The target is a CoA-binding domain-containing protein from Elusimicrobiaceae.

Target sequence: MYENKTIAVFGVSADPSKYGYKIFKTLLDKGFRVFGINPKGGQVAGQTVFKELAFLPVKPDVAIMVIPPAALEGAVRQCAAAGVKEIWFQPGAQSAQAHEQAVNAGMEAVDSCFMADNGLW

Starting minibinder: MKKRKTPDDRLVESLKRYLKRLKKIRKNGEKNEEFEALIKFLLGYLVEKGRGEKYIEEFIKIFE

Co-folded model of the target and the binder:
């Protein structure tokens, strides 16, 4: 399961109505090791949000994408460079091209809601 | 030659699974507000794409 995995959430925002915030906050509250990624940086739910994966203090095992489809190519490149093994593209954050890019880089790619599929919601 | 599923095709499959799960949750007298909100969001997204309208009645019936 994911209890001993490091998770990176792309698209974490300070707006509590956004799914990036909700996913990040829920994972934090449930005790997961989770980091938020947003080019704007900042603080969300009392946690530093990193501008890119390379700045994380540990390598993430799993990435969750909550970003516009246009941004997915760059995010997948970051994940491949960091050695991410598993990438989840959330509803509204999907493209066939990004999915194939992830698979070609050796990652398991999932086009589904991480929280729902893993019983966290 | 196999027809490749799109991300929206996969989301329709997820919506079907989630509706079945929500029906079980409600039948057992349980609530899951986050999951209900996700299903509403996904249904609205798929309706906007022309893929979700036939699931509206199924969703509504879960709460009857």
């Amino acid at each position: 399961m994911y209890e001993n995995k490091t998770i990176a959430v792309f698209g974490v925002s300070a707006d509590p109505s956004k799914y990036g915030y909700k996913i990040f906050k829920t994972l934090l509250d449930k005790g997961f090791r989770v980091f938020g990624i947003n080019p704007k940086g900042g603080q969300v739910a009392g946690q530093t949000v990193f501008k890119e994966l390379a700045f994380l203090p540990v390598k993430p095992d799993v990435a969750i994408m909550v970003i516009p489809p246009a941004a997915l190519e760059g995010a997948v490149r970051q994940c491949a460079a960091a050695g991410v093994k598993e990438i989840w593209f959330q509803p509204g954050a999907q493209s066939a091209q990004a999915h194939e890019q992830a698979v070609n880089a050796g990652m398991e790619a999932v086009d589904s809601c991480f929280m729902a599929d893993n019983g966290l919601w | 030659m196999k027809k490749r599923k799109t991300p929206d095709d996969r989301l329709v499959e997820s919506l079907k699974r989630y509706l079945k799960r929500l029906k079980k949750i409600r039948k057992n007298g349980e609530k899951n507000e986050e999951f209900e909100a996700l299903i509403k969001f996904l249904l609205g997204y798929l309706v906007e794409k022309g893929r979700g309208e036939k699931y509206i009645e199924e969703f509504i019936k879960i709460f009857e």

All structures and binding changes here come from a computational model that predicts and assesses interfaces, so none is measured.

## Ala37Asp + Gly50Lys

Problem: In the binder's second helix, Ala37 hydrogen-bonds through its backbone to target Tyr19, while loop residue Gly50 has no stable contact. What does Ala37Asp + Gly50Lys do?

Solution: The modelled interaction gets much stronger, and this candidate becomes the incumbent, the design that subsequent replacements build on. Asp37 only grazes target Lys22, and Lys50 finds no lasting partner. Charge attraction may help, but these contacts hardly explain the gain, and neither replacement can be credited alone.

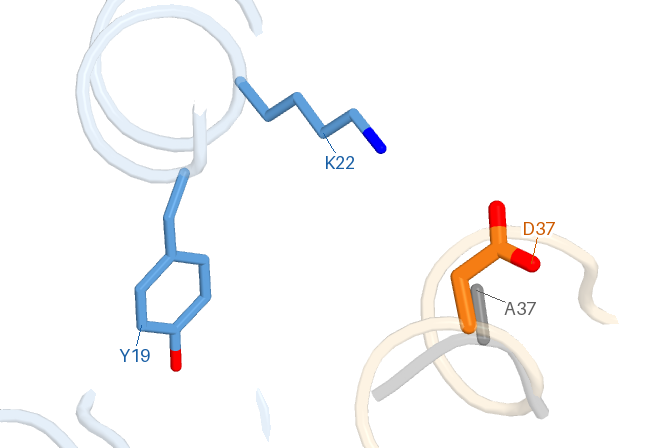
Ala37Asp beside target Tyr19 and Lys22, with the old side chain gray, the new one orange and target residues blue. Only one of the repeated predictions is pictured each time, with dashes for its possible hydrogen bonds; the discussion ignores those that don't recur across predictions.

## Leu38Tyr

Problem: Binder Leu38 nestles among target Tyr19, Cys113, Ala116 and Trp121. How does Leu38Tyr fare?

Solution: It is predicted to be highly advantageous and is carried forward. Tyr38 keeps those neighbors and reaches target Pro91, where binder Tyr45 also takes over from Leu42. The larger ring probably fills this mostly nonpolar patch better.

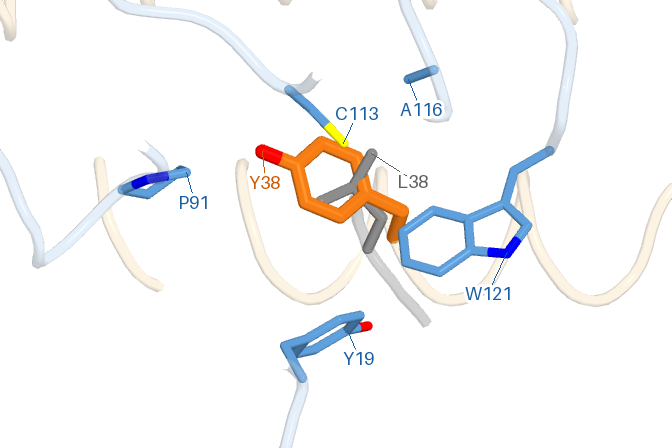
Leu38Tyr among target Tyr19, Pro91, Cys113, Ala116 and Trp121.

## Tyr38Met

Problem: Binder Tyr38 now spans that patch. What happens with Tyr38Met?

Solution: Predicted binding falls sharply, so tyrosine stays. Met38 retains target Cys113 and Trp121 but loses Tyr19, Pro91 and Ala116, suggesting that a slim, flexible chain cannot cover what a ring does.

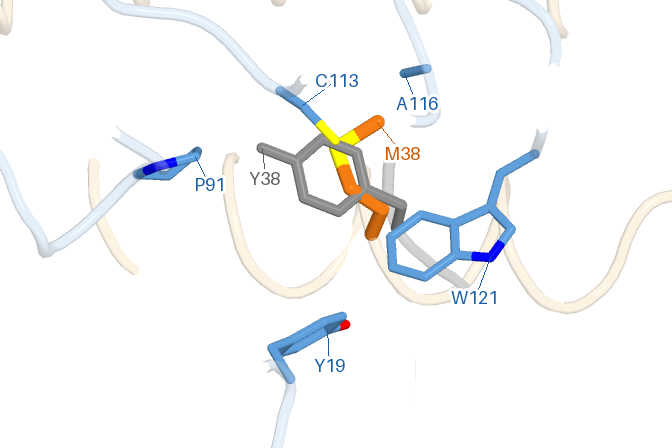
Tyr38Met with target Tyr19, Pro91, Cys113, Ala116 and Trp121.

## Pro7Trp

Problem: Pro7, in the binder's first helix, rests against target Gln94, Ser95 and Asp111. What does Pro7Trp bring?

Solution: It is predicted to be very damaging and is dropped. The binder can no longer be placed reliably, leaving no contacts to interpret. Tryptophan may be too bulky here.

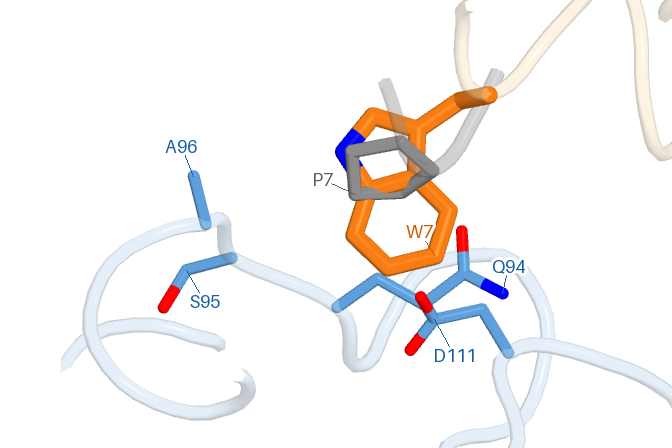
Pro7Trp near target Gln94, Ser95, Ala96 and Asp111.

## Tyr18Arg

Problem: Binder Tyr18 hydrogen-bonds to target Ser112 and Asp117 and lies against Ala116 and Asp117. Does Tyr18Arg suit this site?

Solution: It is predicted to impair binding severely, and the incumbent stands. No trustworthy arrangement emerges, despite the nearby negative charge. Perhaps this surface needs a ring.

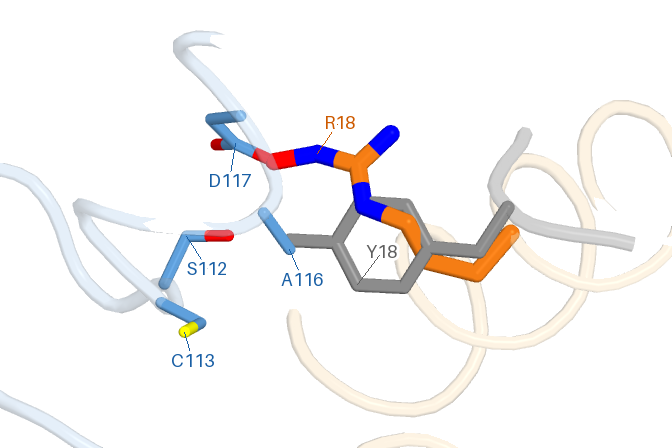
Tyr18Arg beside target Ser112, Cys113, Ala116 and Asp117.

## Ser14Arg

Problem: Binder Ser14 hydrogen-bonds to target Ser112. What follows from Ser14Arg?

Solution: The modelled interaction gets much weaker, so serine remains. Arg14 keeps the hydrogen bond and forms a salt bridge with target Asp117, but binder Arg17 loses its own bridge to that residue. The newcomer may simply displace a well-placed neighbor while crowding positive charges together.

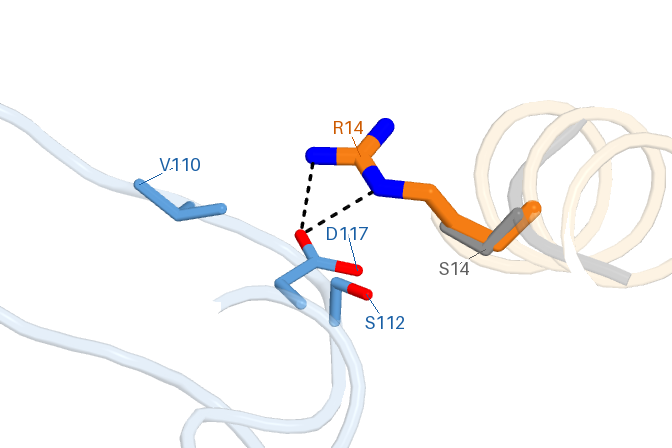
Ser14Arg near target Val110, Ser112 and Asp117.

## Glu34Phe

Problem: Binder Glu34 leans on target Trp121. How does Glu34Phe compare?

Solution: This replacement is predicted to be harmful and is discarded. Phe34 touches the same tryptophan and nothing new, so the contacts leave the decline unexplained.

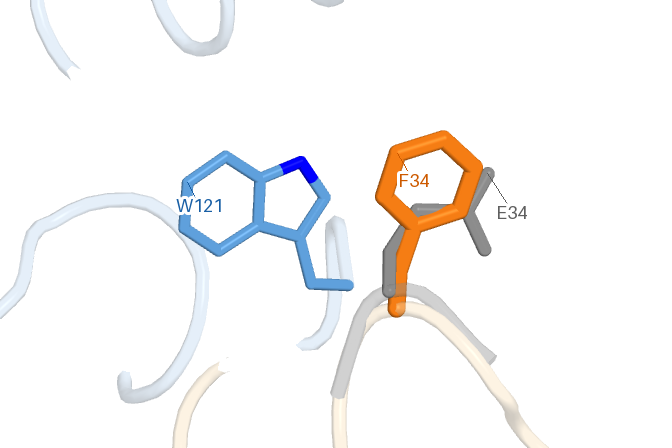
Glu34Phe next to target Trp121.

## Leu11Ile + Tyr45Met

Problem: Binder Leu11 contacts target Pro91 and Gln94, while binder Tyr45 covers Pro91 and Gly92. What comes of Leu11Ile + Tyr45Met?

Solution: A large loss of binding is predicted, and neither is kept. Both new residues touch Pro91, but their Gln94 and Gly92 contacts disappear, and binder Phe41 leaves Pro91. The fit around this target loop probably loosens, though the blame cannot be divided.

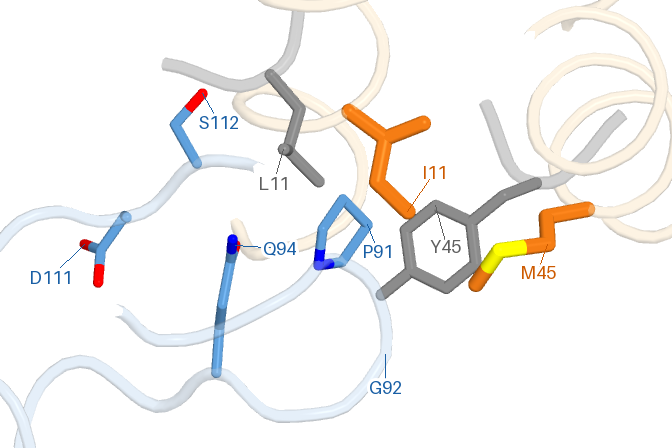
Leu11Ile + Tyr45Met around target Pro91, Gly92 and Gln94.

## Pro7Tyr

Problem: Binder Pro7 sits against target Gln94, Ser95 and Asp111. What about Pro7Tyr?

Solution: The candidate is predicted to be very harmful, so proline stays. Tyr7 hydrogen-bonds to the backbone of target Phe89 and Gln90 and reaches Pro91, but leaves Ser95. Meanwhile, binder Leu11 loses target Gln94, and binder Tyr45 loses target Gly92. As with tryptophan, added bulk may disturb how the binder sits.

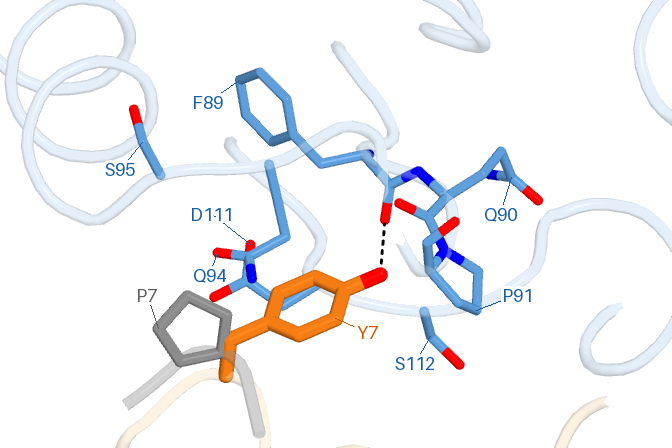
Pro7Tyr among target Phe89, Gln90, Pro91, Gln94, Ser95 and Asp111.

## Arg21Val

Problem: Binder Arg21 hydrogen-bonds to the backbone of target Ala116. What effect does Arg21Val have?

Solution: The modelled interaction weakens, and arginine is retained. Val21 makes no consistent contact, probably because its side chain is short and cannot donate a hydrogen bond.

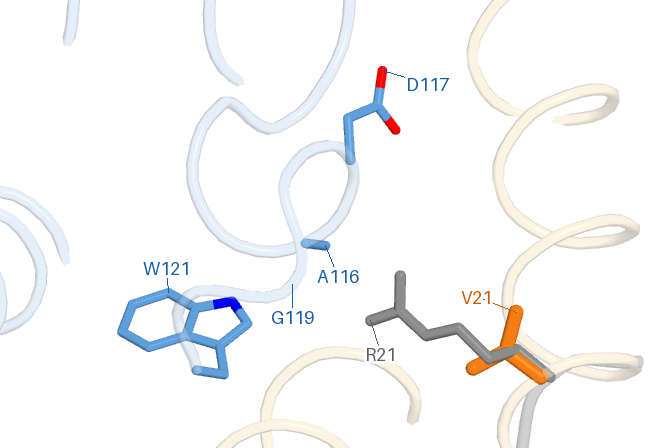
Arg21Val near target Ala116, Asp117, Gly119 and Trp121.

## Phe35Val

Problem: Binder Phe35 presses against target Ala116 and Trp121. How does Phe35Val turn out?

Solution: It is predicted to be highly damaging and is set aside. The complex has no dependable predicted geometry. One possibility is that the smaller valine leaves a gap beside Trp121.

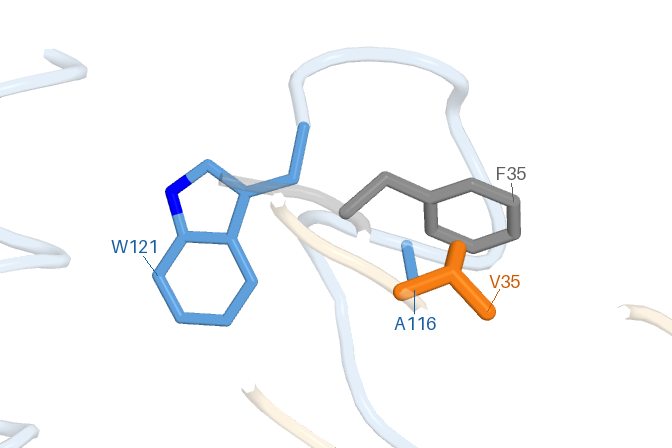
Phe35Val beside target Ala116 and Trp121.

## Leu11Tyr + Tyr18Arg

Problem: Binder Leu11 meets target Pro91 and Gln94, and binder Tyr18 engages target Ser112, Ala116 and Asp117. What does Leu11Tyr + Tyr18Arg do?

Solution: The pair is predicted to impair binding greatly, leaving the incumbent unchanged. The binder's placement becomes uncertain. Since Tyr18Arg does that alone, little can be concluded about Leu11Tyr.

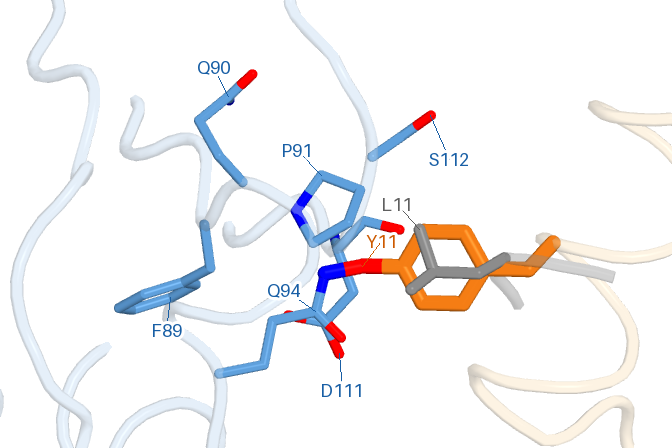
Leu11Tyr with target Phe89, Pro91, Gln94 and Asp111.

## Tyr18His

Problem: Binder Tyr18 lies over target Ala116 and Asp117, hydrogen-bonding to Ser112 and Asp117. Where does Tyr18His lead?

Solution: It is predicted to improve binding and joins the incumbent. His18 still rests on Ala116 and Asp117, although the hydrogen bonds vanish, as does the one from binder Ser14 to target Ser112. A smaller ring may sit more comfortably, but the contacts alone do not explain the gain.

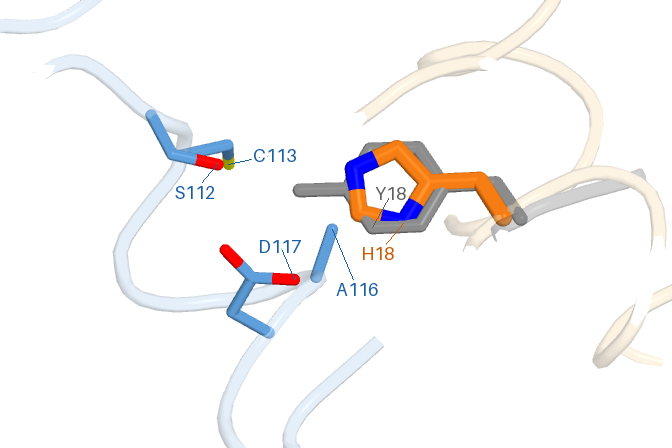
Tyr18His beside target Ser112, Cys113, Ala116 and Asp117.

## Arg10Gln + Phe41Tyr

Problem: Binder Arg10 touches target His99 and forms a salt bridge with Asp111, while binder Phe41 contacts target Tyr19 and Pro91. How does Arg10Gln + Phe41Tyr fare?

Solution: Modelled binding gets weaker, and both are dropped. Tyr41 keeps the same partners, whereas Gln10 touches only Asp111, without a salt bridge. The lost charge pair is a plausible cause, though it is not tested separately.

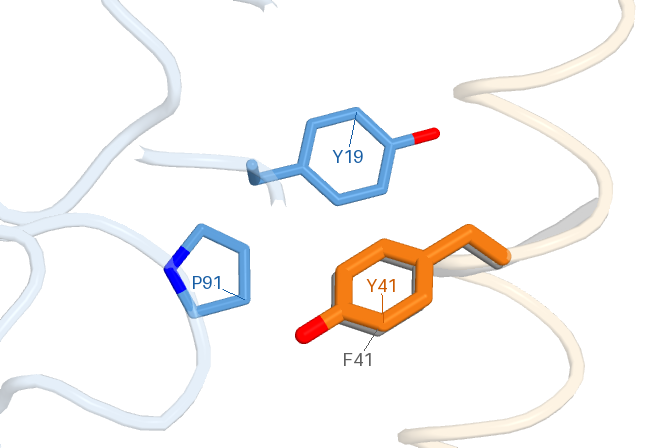
Phe41Tyr near target Tyr19 and Pro91.

## Tyr45Val

Problem: Binder Tyr45 covers target Pro91 and Gly92 and now hydrogen-bonds to the Gly92 backbone. What results from Tyr45Val?

Solution: The change is predicted to be damaging, so tyrosine remains. Val45 has no persistent contact, and binder Tyr38 loses target Tyr19. Valine is probably too short to reach the loop.

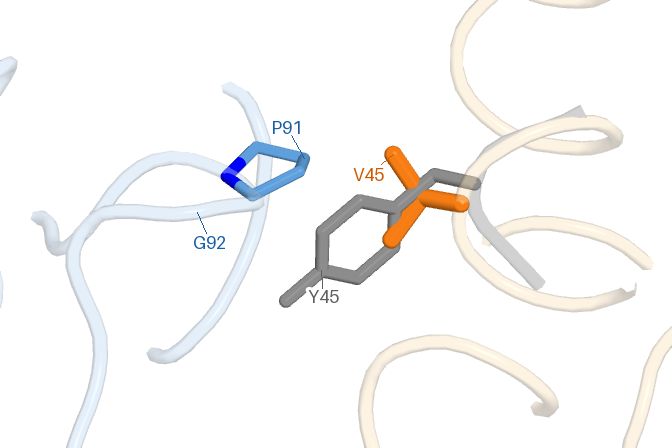
Tyr45Val beside target Pro91 and Gly92.

## Tyr38Phe

Problem: Binder Tyr38 touches target Tyr19, Pro91, Cys113, Ala116 and Trp121. Does removing its hydroxyl through Tyr38Phe matter?

Solution: Yes, it is predicted to be harmful, and the incumbent holds. Phe38 keeps every neighbor, but binder Tyr45 loses its hydrogen bond to target Gly92. The hydroxyl may help indirectly by positioning the helix.

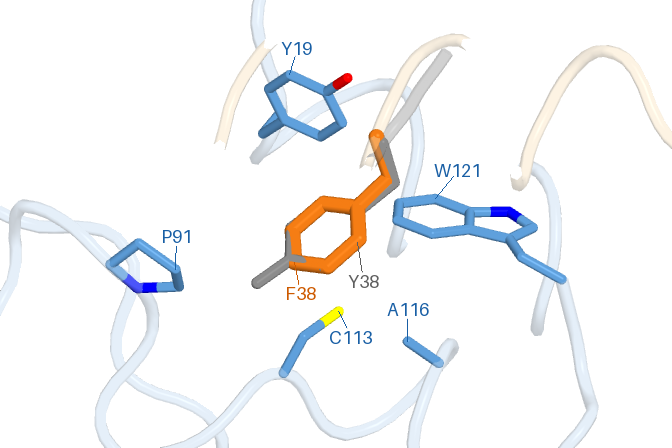
Tyr38Phe among target Tyr19, Pro91, Cys113, Ala116 and Trp121.

## Tyr38Glu

Problem: With binder Tyr38 still in that patch, what does Tyr38Glu do?

Solution: The modelled interaction becomes far weaker, and the candidate is rejected. Glu38 hydrogen-bonds to target Tyr19, Trp121 and the Ala116 backbone but loses Pro91. Binder Arg21 and Tyr45 also lose their bonds to the backbone of target Trp121 and Gly92, respectively. The new bonds probably cannot repay the cost of burying a charge.

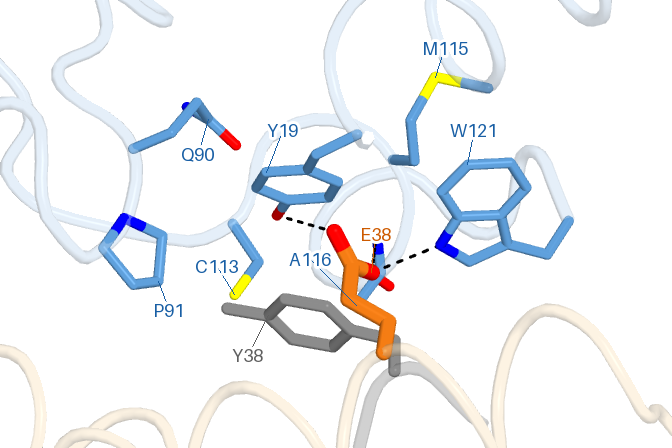
Tyr38Glu with target Tyr19, Pro91, Cys113, Ala116 and Trp121.

## Asp37Met + Tyr38Phe

Problem: Binder Asp37 now just brushes target Tyr19, next to the patch occupied by binder Tyr38. What happens with Asp37Met + Tyr38Phe?

Solution: Together they are predicted to be very damaging, and neither is adopted. Met37 skims target Tyr19 and Lys22, Phe38 loses Tyr19, and binder Tyr45 loses its bond to target Gly92. The drop exceeds that for Tyr38Phe alone, suggesting that Asp37Met adds a cost, perhaps by removing a negative charge near Lys22.

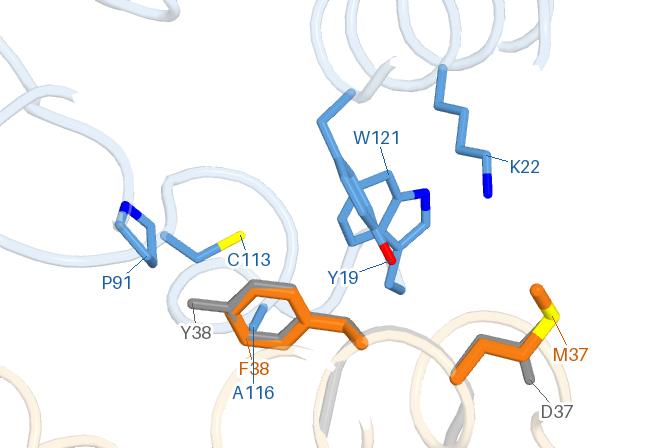
Asp37Met + Tyr38Phe near target Tyr19, Lys22, Pro91 and Trp121.

## The final design

The best design carries Tyr18His + Ala37Asp + Leu38Tyr + Gly50Lys. Its interface is modelled with confidence, and it is predicted to bind far better than the starting minibinder.

Final sequence: MKKRKTPDDRLVESLKRHLKRLKKIRKNGEKNEEFEDYIKFLLGYLVEKKRGEKYIEEFIKIFE

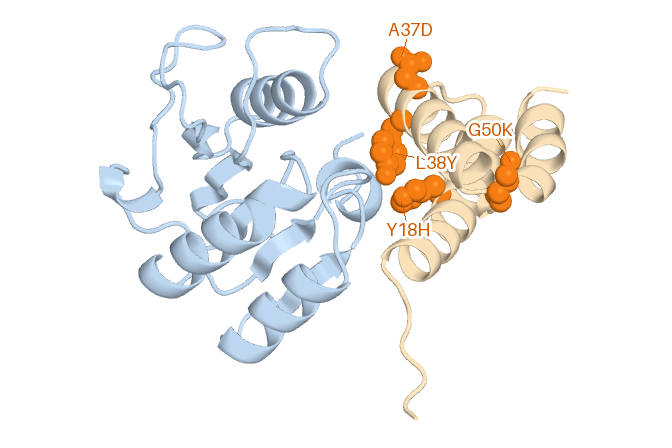
The final complex, with the target pale blue, the binder pale orange and side chains that differ from the start as orange spheres.

## What this target wants

The predictions favor aromatic side chains along the binder's second helix, covering target Tyr19, Pro91, Cys113, Ala116 and Trp121. Binder position 38 is central, with tyrosine preferred to phenylalanine and strongly preferred to leucine, methionine or glutamate. Binder Phe35, Phe41 and Tyr45 extend that surface.

Along the binder's first helix, the favored design has compact Pro7 and Ser14, nonpolar Leu11 and a small ring at His18. Its arginines provide polar links: Arg10 to target Asp111, Arg17 to target Asp117 and Arg21 to the target backbone. Acidic residues at binder positions 34 and 37 also appear suitable, for less certain reasons.

The predictions discourage bulky rings at binder position 7, arginine at 14 or 18, valine at 21, 35 or 45, and negative charge at 38. They also caution against adding hydrogen bonds or salt bridges at the expense of existing contacts.